The target is a lipoyl domain-containing protein from Hyphomicrobiales. Its site centres on a strand that runs out of an exposed loop and mixes hydrophobic side chains with glutamates.

Target sequence: MQTPVVLQTLGNDIEEAEVNEWLKSEGDWVTQGEVLILIATPKVSLEVEAPVTGRLVKICASAGELAAVGSTLGIIES

The binder is an antibody Fv, starting from: VH: EVQLVESGGGVVQPGRSLRLSCAASGFTFSDSYSHWVRQAPGKGLEWVAVITHDGNRQYYADSVKGRFTISRDNSKSTLYLQMNNLRAEDTAVYYCARMLIYKEGLIYHVTLYFDYWGQGTLVTVSS VL: QSVLTQPPSVSAAPGQKVTISCSGSSSNIGKYTVSWYQQLPGTAPKLLIYDDDERFSGIPDRFSGSKSGTSATLGITGLQTGDEADYYCGTHDASLGQYVFGGGTKLTVL

The predicted pose of the binder on its target:
Amino acid sequence: MQTPVVLQTLGNDIEEAEVNEWLKSEGDWVTQGEVLILIATPKVSLEVEAPVTGRLVKICASAGELAAVGSTLGIIES
Amino acid sequence: EVQLVESGGGVVQPGRSLRLSCAASGFTFSDSYSHWVRQAPGKGLEWVAVITHDGNRQYYADSVKGRFTISRDNSKSTLYLQMNNLRAEDTAVYYCARMLIYKEGLIYHVTLYFDYWGQGTLVTVSS
Amino acid sequence: QSVLTQPPSVSAAPGQKVTISCSGSSSNIGKYTVSWYQQLPGTAPKLLIYDDDERFSGIPDRFSGSKSGTSATLGITGLQTGDEADYYCGTHDASLGQYVFGGGTKLTVL
Repeated sequence: MQTPVVLQTLGNDIEEAEVNEWLKSEGDWVTQGEVLILIATPKVSLEVEAPVTGRLVKICASAGELAAVGSTLGIIES
Repeated sequence: EVQLVESGGGVVQPGRSLRLSCAASGFTFSDSYSHWVRQAPGKGLEWVAVITHDGNRQYYADSVKGRFTISRDNSKSTLYLQMNNLRAEDTAVYYCARMLIYKEGLIYHVTLYFDYWGQGTLVTVSS
Repeated sequence: QSVLTQPPSVSAAPGQKVTISCSGSSSNIGKYTVSWYQQLPGTAPKLLIYDDDERFSGIPDRFSGSKSGTSATLGITGLQTGDEADYYCGTHDASLGQYVFGGGTKLTVL
């Protein structure tokens, strides 16, 4: 079963954010609730948690890239 | 009311160690990143260290890396700073300060400003 | 050796207006919002302005913030003797990966 890690709405008409760092690599095992990604807007730093336990099989938005709200940042296979 | 109260300051000789505490009340301590900021007498503010709300990640200013360790105990609503191998230039008032977090869905939002500060504790490193 | 540059001091008479500048770079002010802190003599800093131009709770509208490019400005109108304090700008810096403060500005009300 593959579960997308989605950049959820950020409020305040914010449409995108910069991916600062992935704390895990492709192939790593992750636990539900574990922080996977640090992202930022000009106003806030953001921590994105794993939605499920499984293996991070794909990073879709790499560090340094802008990601749109609603887009998939990565994929977890459980 | 939100309160942050530092303690543990004092006069110590160079090379010695000191542990500071910051007691938090009036809010859920685990809903914040906790920081130490210091101010040498007559000087400006210098950021020292941060620890994330869950305690899992810590970051330090270059001037203190390898000598200072930030930690927290969320069950006691307390932030700590272990300061080893103290130097004269570490003499300062040490403040704890908070950055609030908000969780929406699976995302923690961390504000990028210090909304509340403690009153500080003085550390003097002198021979 | 502050990453953010502020004038060391400013002064003006009661009732007048003053501005305090904060000069940074594309890695800090150009990328993240700026906050301003007031430190009254013998006290801890307190938040005045966040998100470039938003007043914190209880801060009178005589205090205002603005940003253009890589510079930020704190404005104070209707100066009062109780406004004598040190004022600091602060923001995150992407190159250093940490929060940074300006060197501070001492405001004297003459």

Numbering is sequential along each chain. Every structure and binding outcome here is a computed prediction, and none comes from an assay.

At the start, the heavy-chain CDR-H3 loop pairs its backbone with target S45, E47 and E49, while the light chain meets target E18, P42 and K43. Each mutant is compared with the parent sequence, the best design up to that point.

## Heavy-chain L112H

Q: Would you expect heavy-chain L112H to destabilise the complex?

A: No, the complex is likely stabilised. Leucine rests against target K43 and V44. Histidine keeps that packing and adds hydrogen bonds to the backbone of target P42 and S45 and to the S45 side chain. These plausibly outweigh the lost contact between light-chain Y32 and target P42. This mutant becomes the parent sequence.

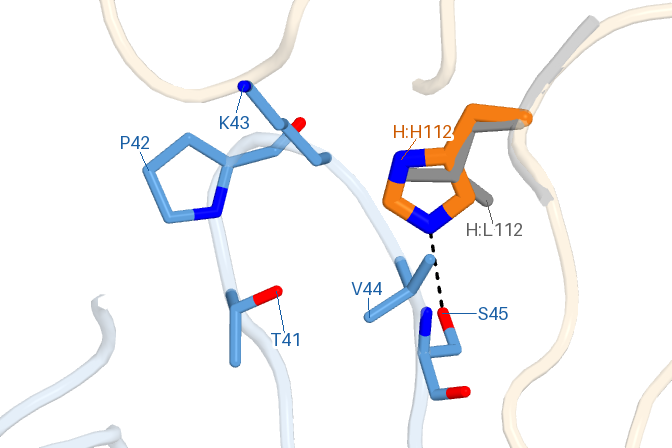
Heavy-chain L112H beside target P42 to S45, with the old side chain gray, the new one orange and target residues blue. The close-ups each come from a single predicted structure, whose polar contacts are dashed; the text follows the consensus of the predictions, so the two can differ.

## Heavy-chain L106N

Q: Is heavy-chain L106N bad news for binding?

A: No, good news: predicted binding rises. Both residues pair their backbone with target E49. Asparagine gives up leucine's contact with target P51, but its amide hydrogen-bonds to target Q8 and the E49 backbone. Polar bonding seems worth more here than hydrophobic contact. The mutation is carried forward.

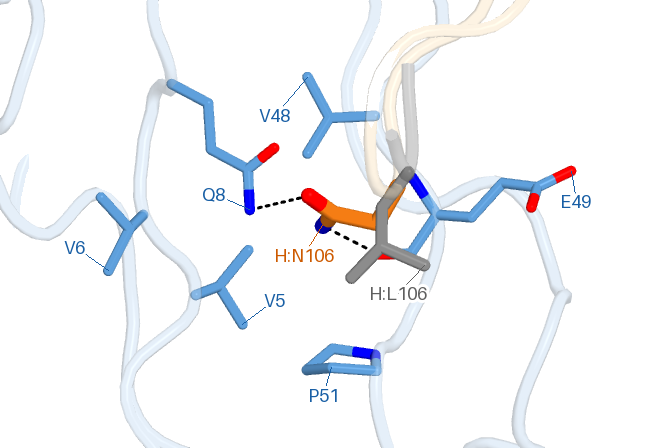
Heavy-chain L106N near target Q8, E49 and P51.

## Heavy-chain H112Q

Q: Should we expect heavy-chain H112Q to boost binding?

A: No, a decline is predicted. In the parent sequence, histidine hydrogen-bonds to target P42, K43 and S45. Glutamine retains only a contact with target V44. Polarity alone appears insufficient, perhaps because the rigid ring holds its nitrogens where they are needed. Histidine stays.

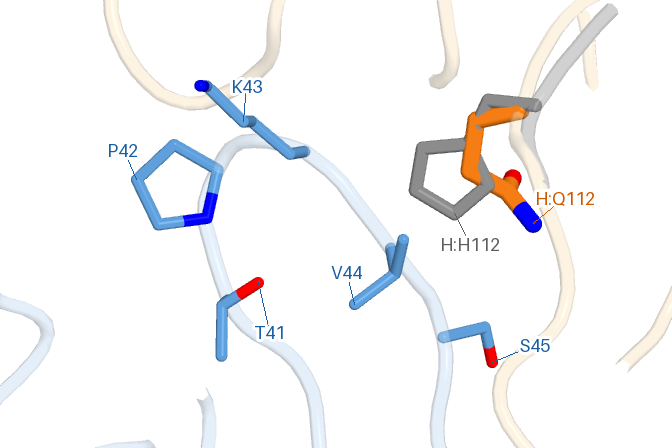
Heavy-chain H112Q beside target P42, K43, V44 and S45.

## Heavy-chain D54L

Q: Would you expect heavy-chain D54L, in CDR-H2, to destabilise the complex?

A: Yes, the complex is likely destabilised. Neither residue makes a lasting contact with the target. Elsewhere, heavy-chain N106 loses its hydrogen bond to target Q8, so the effect may be indirect. Aspartate stays.

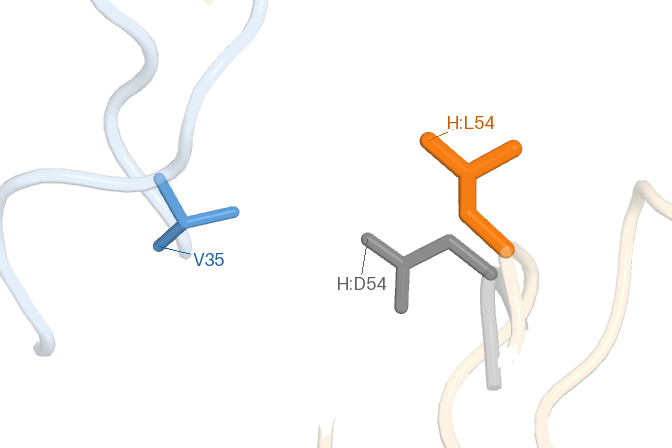
Heavy-chain D54L, shown with target V35.

## Heavy-chain T111N

Q: Is heavy-chain T111N bad news for binding?

A: Yes, predicted binding suffers. Threonine and asparagine both only graze target K43 and V44, so the contacts do not explain the decline. The mutant is set aside.

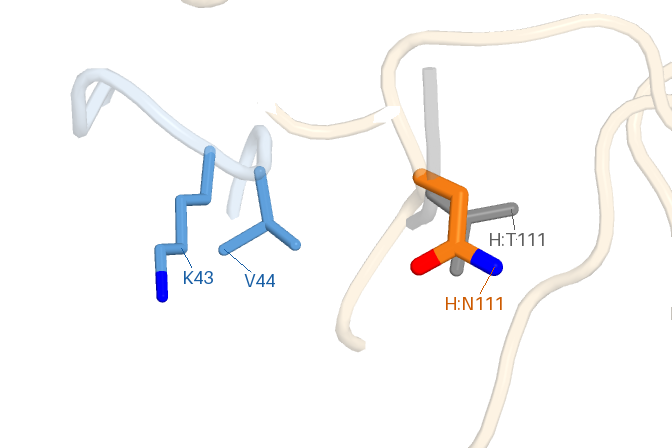
Heavy-chain T111N near target K43 and V44.

## Heavy-chain Y108M

Q: Should we expect heavy-chain Y108M to boost binding?

A: No, expect little change. The backbone pairing with target E47 survives, while the side chain moves from lying against target E49 to lying against E47. Heavy-chain V110 also gains contact with target E47, and heavy-chain R57 loses contact with target L38. These exchanges may cancel, and the parent sequence stands.

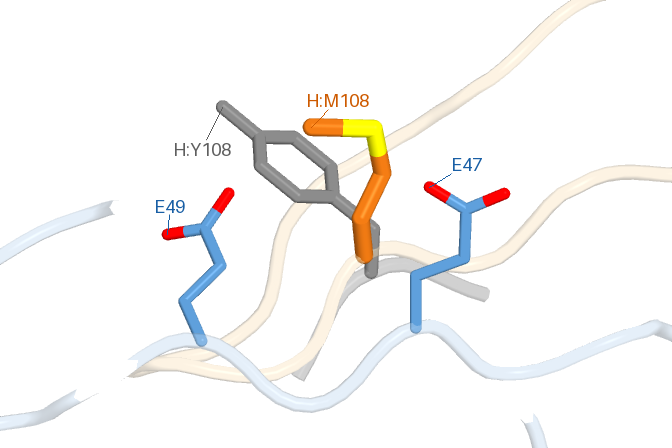
Heavy-chain Y108M beside target E47 and E49.

## Light-chain T33K

Q: Would you expect light-chain T33K, in CDR-L1, to destabilise the complex?

A: Yes, it is likely destabilised severely. Threonine nestles against target P42 and K43, bonding to the P42 backbone through both its own backbone and its hydroxyl. With lysine, the binder cannot be placed reliably on the target. A long, positive side chain may crowd this spot and repel target K43. Threonine stays.

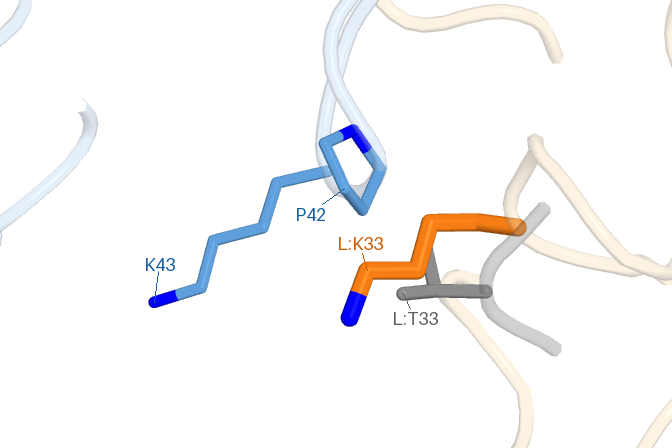
Light-chain T33K beside target P42 and K43.

## Heavy-chain K103N

Q: Is heavy-chain K103N bad news for binding?

A: Yes, predicted binding suffers badly. Lysine forms a salt bridge with target E49, whereas the shorter, neutral asparagine holds no consistent contact. Heavy-chain R57 picks up contact with target L23, but that apparently cannot replace the charge pair. Lysine stays.

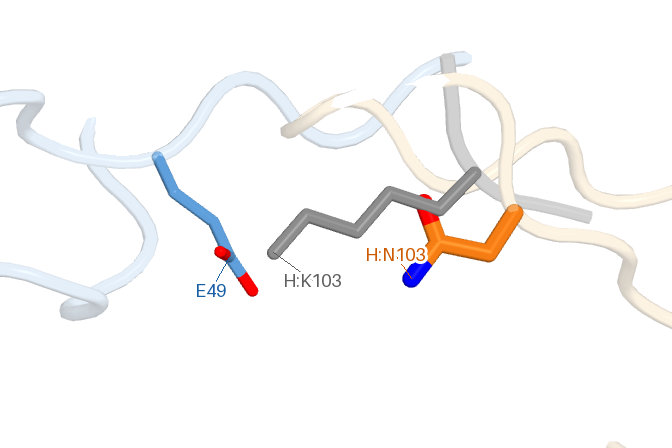
Heavy-chain K103N, shown with target E49.

## Heavy-chain Y108F

Q: Should we expect heavy-chain Y108F to boost binding?

A: No, expect a decline. Phenylalanine keeps tyrosine's backbone pairing with target E47 and its contact with target E49, leaving the result unexplained. Methionine also lacks a hydroxyl and is tolerated, so the missing hydroxyl cannot be the whole story. Tyrosine stays.

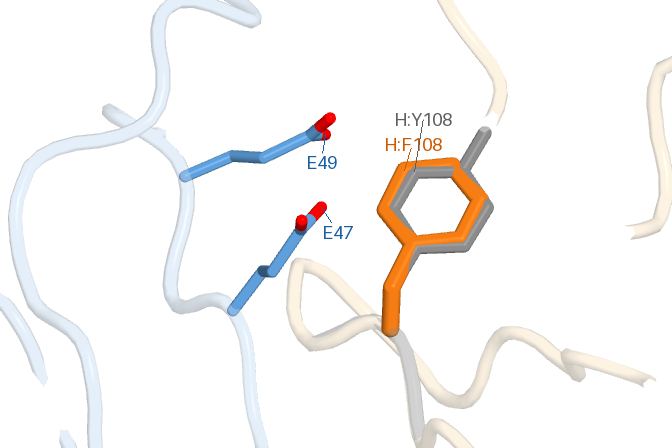
Heavy-chain Y108F beside target E47 and E49.

## Heavy-chain I107L

Q: Would you expect heavy-chain I107L to destabilise the complex?

A: Yes, a large loss of stability is predicted. Isoleucine fits against target L7, Q8, L46 and V48, while leucine reaches only V48. Neighbouring heavy-chain N106 also loses its side-chain bond to the target E49 backbone. These residues are isomers, so shape probably matters more than size. Isoleucine stays.

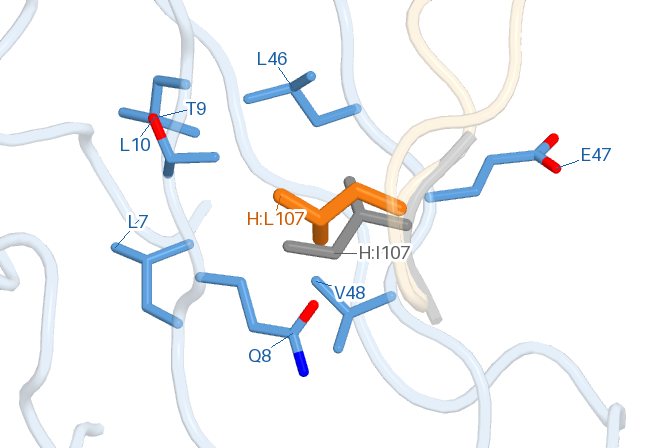
Heavy-chain I107L among target L7, Q8, L46 and V48.

## Heavy-chain V110T

Q: Is heavy-chain V110T bad news for binding?

A: Yes, predicted binding falls sharply. The backbone still pairs with target S45, but valine's side-chain packing there disappears, and heavy-chain H112 loses its bond to the target K43 backbone. Threonine swaps a methyl for a hydroxyl, suggesting that this spot favors a nonpolar group. Valine stays.

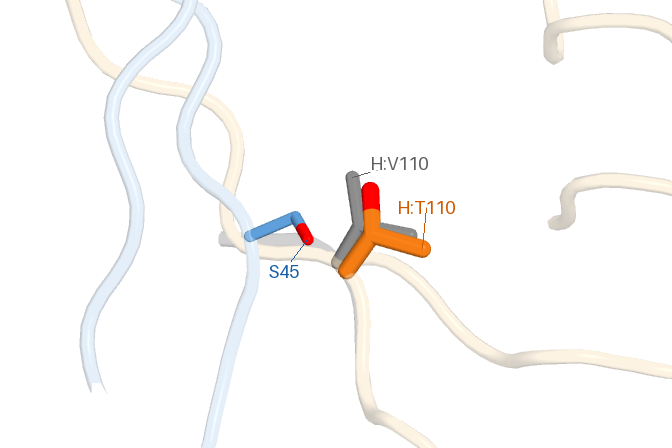
Heavy-chain V110T beside target S45.

## Heavy-chain H109F

Q: Should we expect heavy-chain H109F to boost binding?

A: Yes, a boost is likely. Both rings lie against target L10 and L46, and the nonpolar phenylalanine presumably suits those leucines better. Heavy-chain H53 also gains a hydrogen bond to target E47. This mutant becomes the parent sequence.

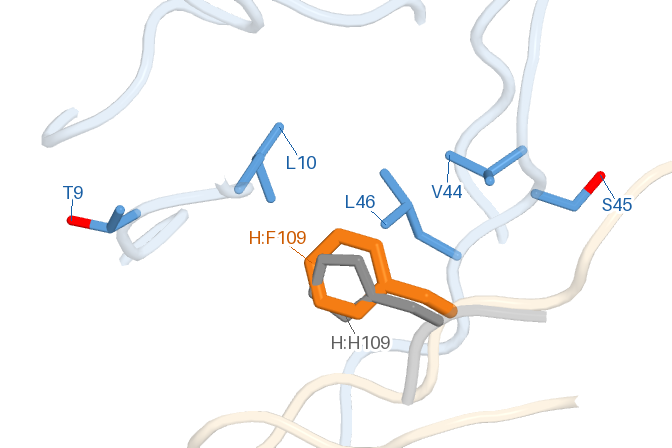
Heavy-chain H109F beside target L10 and L46.

## Heavy-chain I107M

Q: Would you expect heavy-chain I107M to destabilise the complex?

A: Yes, the complex is likely destabilised. Methionine keeps isoleucine's contacts with target Q8, L46 and V48, but heavy-chain H53 loses its bond to target E47. Like leucine, methionine lacks a branch next to the backbone, which may help hold the loop in shape. Isoleucine stays.

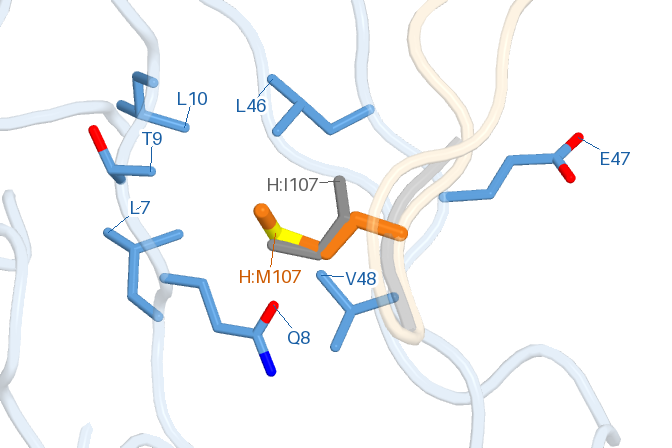
Heavy-chain I107M among target Q8, L46 and V48.

## Heavy-chain E104M

Q: Is heavy-chain E104M bad news for binding?

A: No, the prediction is about neutral. Either side chain only brushes target Q8, so the charge here seems to contribute little. The parent sequence stands.

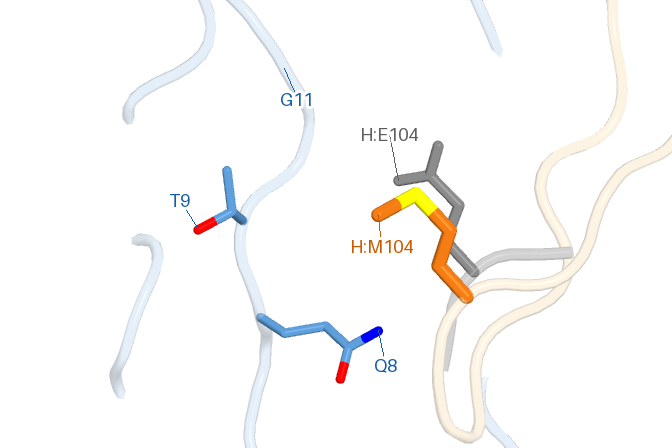
Heavy-chain E104M near target Q8.

## Heavy-chain T111I

Q: Should we expect heavy-chain T111I to boost binding?

A: No, expect essentially no change. Isoleucine, like threonine, scarcely reaches target K43 and V44. Both branch next to the backbone, unlike the less favorable asparagine, so this position may mainly support the loop's shape. Threonine stays.

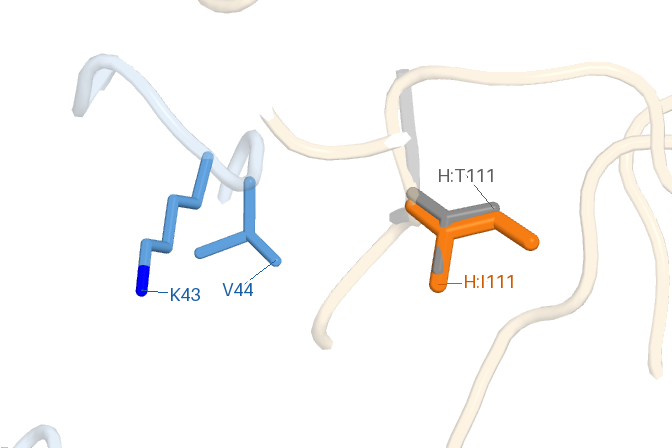
Heavy-chain T111I near target K43 and V44.

## Heavy-chain N106D

Q: Would you expect heavy-chain N106D to destabilise the complex?

A: Yes, it is likely destabilised greatly. Asparagine's backbone and side-chain bonds to the target E49 backbone vanish, and aspartate makes only a backbone bond to target Q8. Heavy-chain H53 also lets go of target E47. Aspartate lacks the amide's hydrogen-bond donor and may be repelled by the nearby glutamate. Asparagine stays.

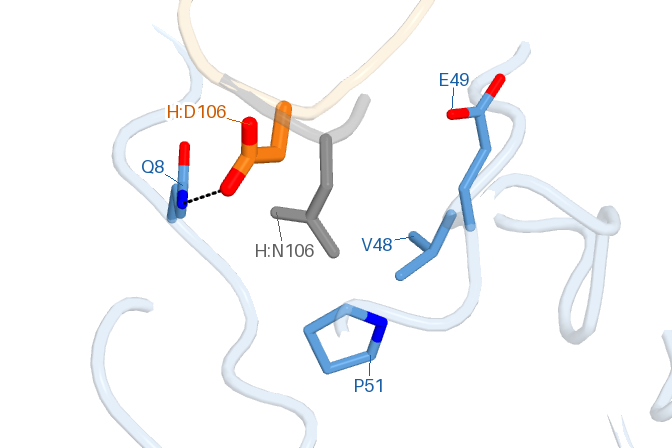
Heavy-chain N106D near target Q8 and E49.

## Heavy-chain N106S

Q: Is heavy-chain N106S bad news for binding?

A: Yes, predicted binding drops steeply. Serine preserves the backbone pairing with target E49 but loses the side-chain bond, and heavy-chain H53 again releases target E47. Serine is probably too short to stand in for the amide. Asparagine stays.

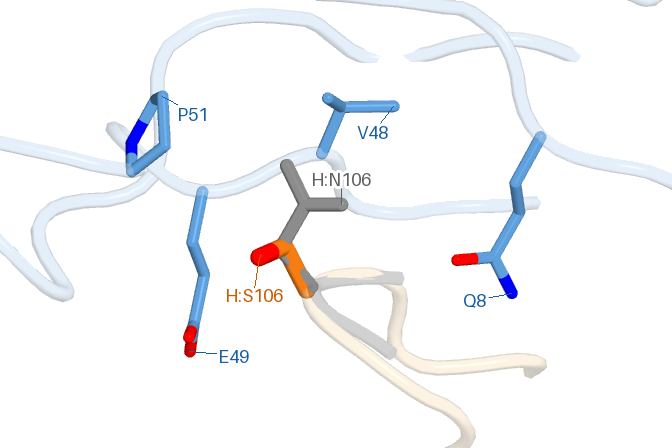
Heavy-chain N106S near target Q8 and E49.

## What the target wants

The best design carries heavy-chain L112H, L106N and H109F. It is predicted to bind far better than the starting design, with a confidently modelled interface.

Final sequence: VH: EVQLVESGGGVVQPGRSLRLSCAASGFTFSDSYSHWVRQAPGKGLEWVAVITHDGNRQYYADSVKGRFTISRDNSKSTLYLQMNNLRAEDTAVYYCARMLIYKEGNIYFVTHYFDYWGQGTLVTVSS VL: QSVLTQPPSVSAAPGQKVTISCSGSSSNIGKYTVSWYQQLPGTAPKLLIYDDDERFSGIPDRFSGSKSGTSATLGITGLQTGDEADYYCGTHDASLGQYVFGGGTKLTVL

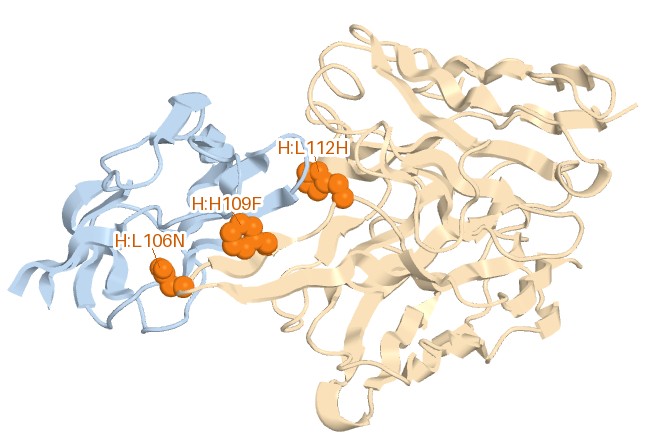
The whole final complex, with the target pale blue, the binder pale orange and the side chains that differ from the start as orange spheres.

The predictions favor a CDR-H3 that pairs its backbone with target S45, E47 and E49 through heavy-chain V110, Y108 and N106. Its middle should be nonpolar: heavy-chain I107 against target L46 and V48, F109 against target L10 and L46, and V110 against target S45. Its flanks should offer well-placed hydrogen bonds, from heavy-chain N106 and H112 to the target backbone.

Around this core, the predictions favor a positive heavy-chain K103 facing target E49 and a small light-chain T33 against target P42. Heavy-chain Y33, H53 and R57 engage target E47, and light-chain K31 pairs with target E18, though none of these is mutated here.

The predictions argue against lysine at light-chain 33 and, in the heavy chain, against losing the charge at 103, aspartate or serine at 106, threonine at 110 and glutamine at 112. Even mild-looking heavy-chain swaps, such as I107L, I107M and Y108F, carry a predicted cost. So do heavy-chain D54L and T111N, so a residue with little target contact is not necessarily free to change.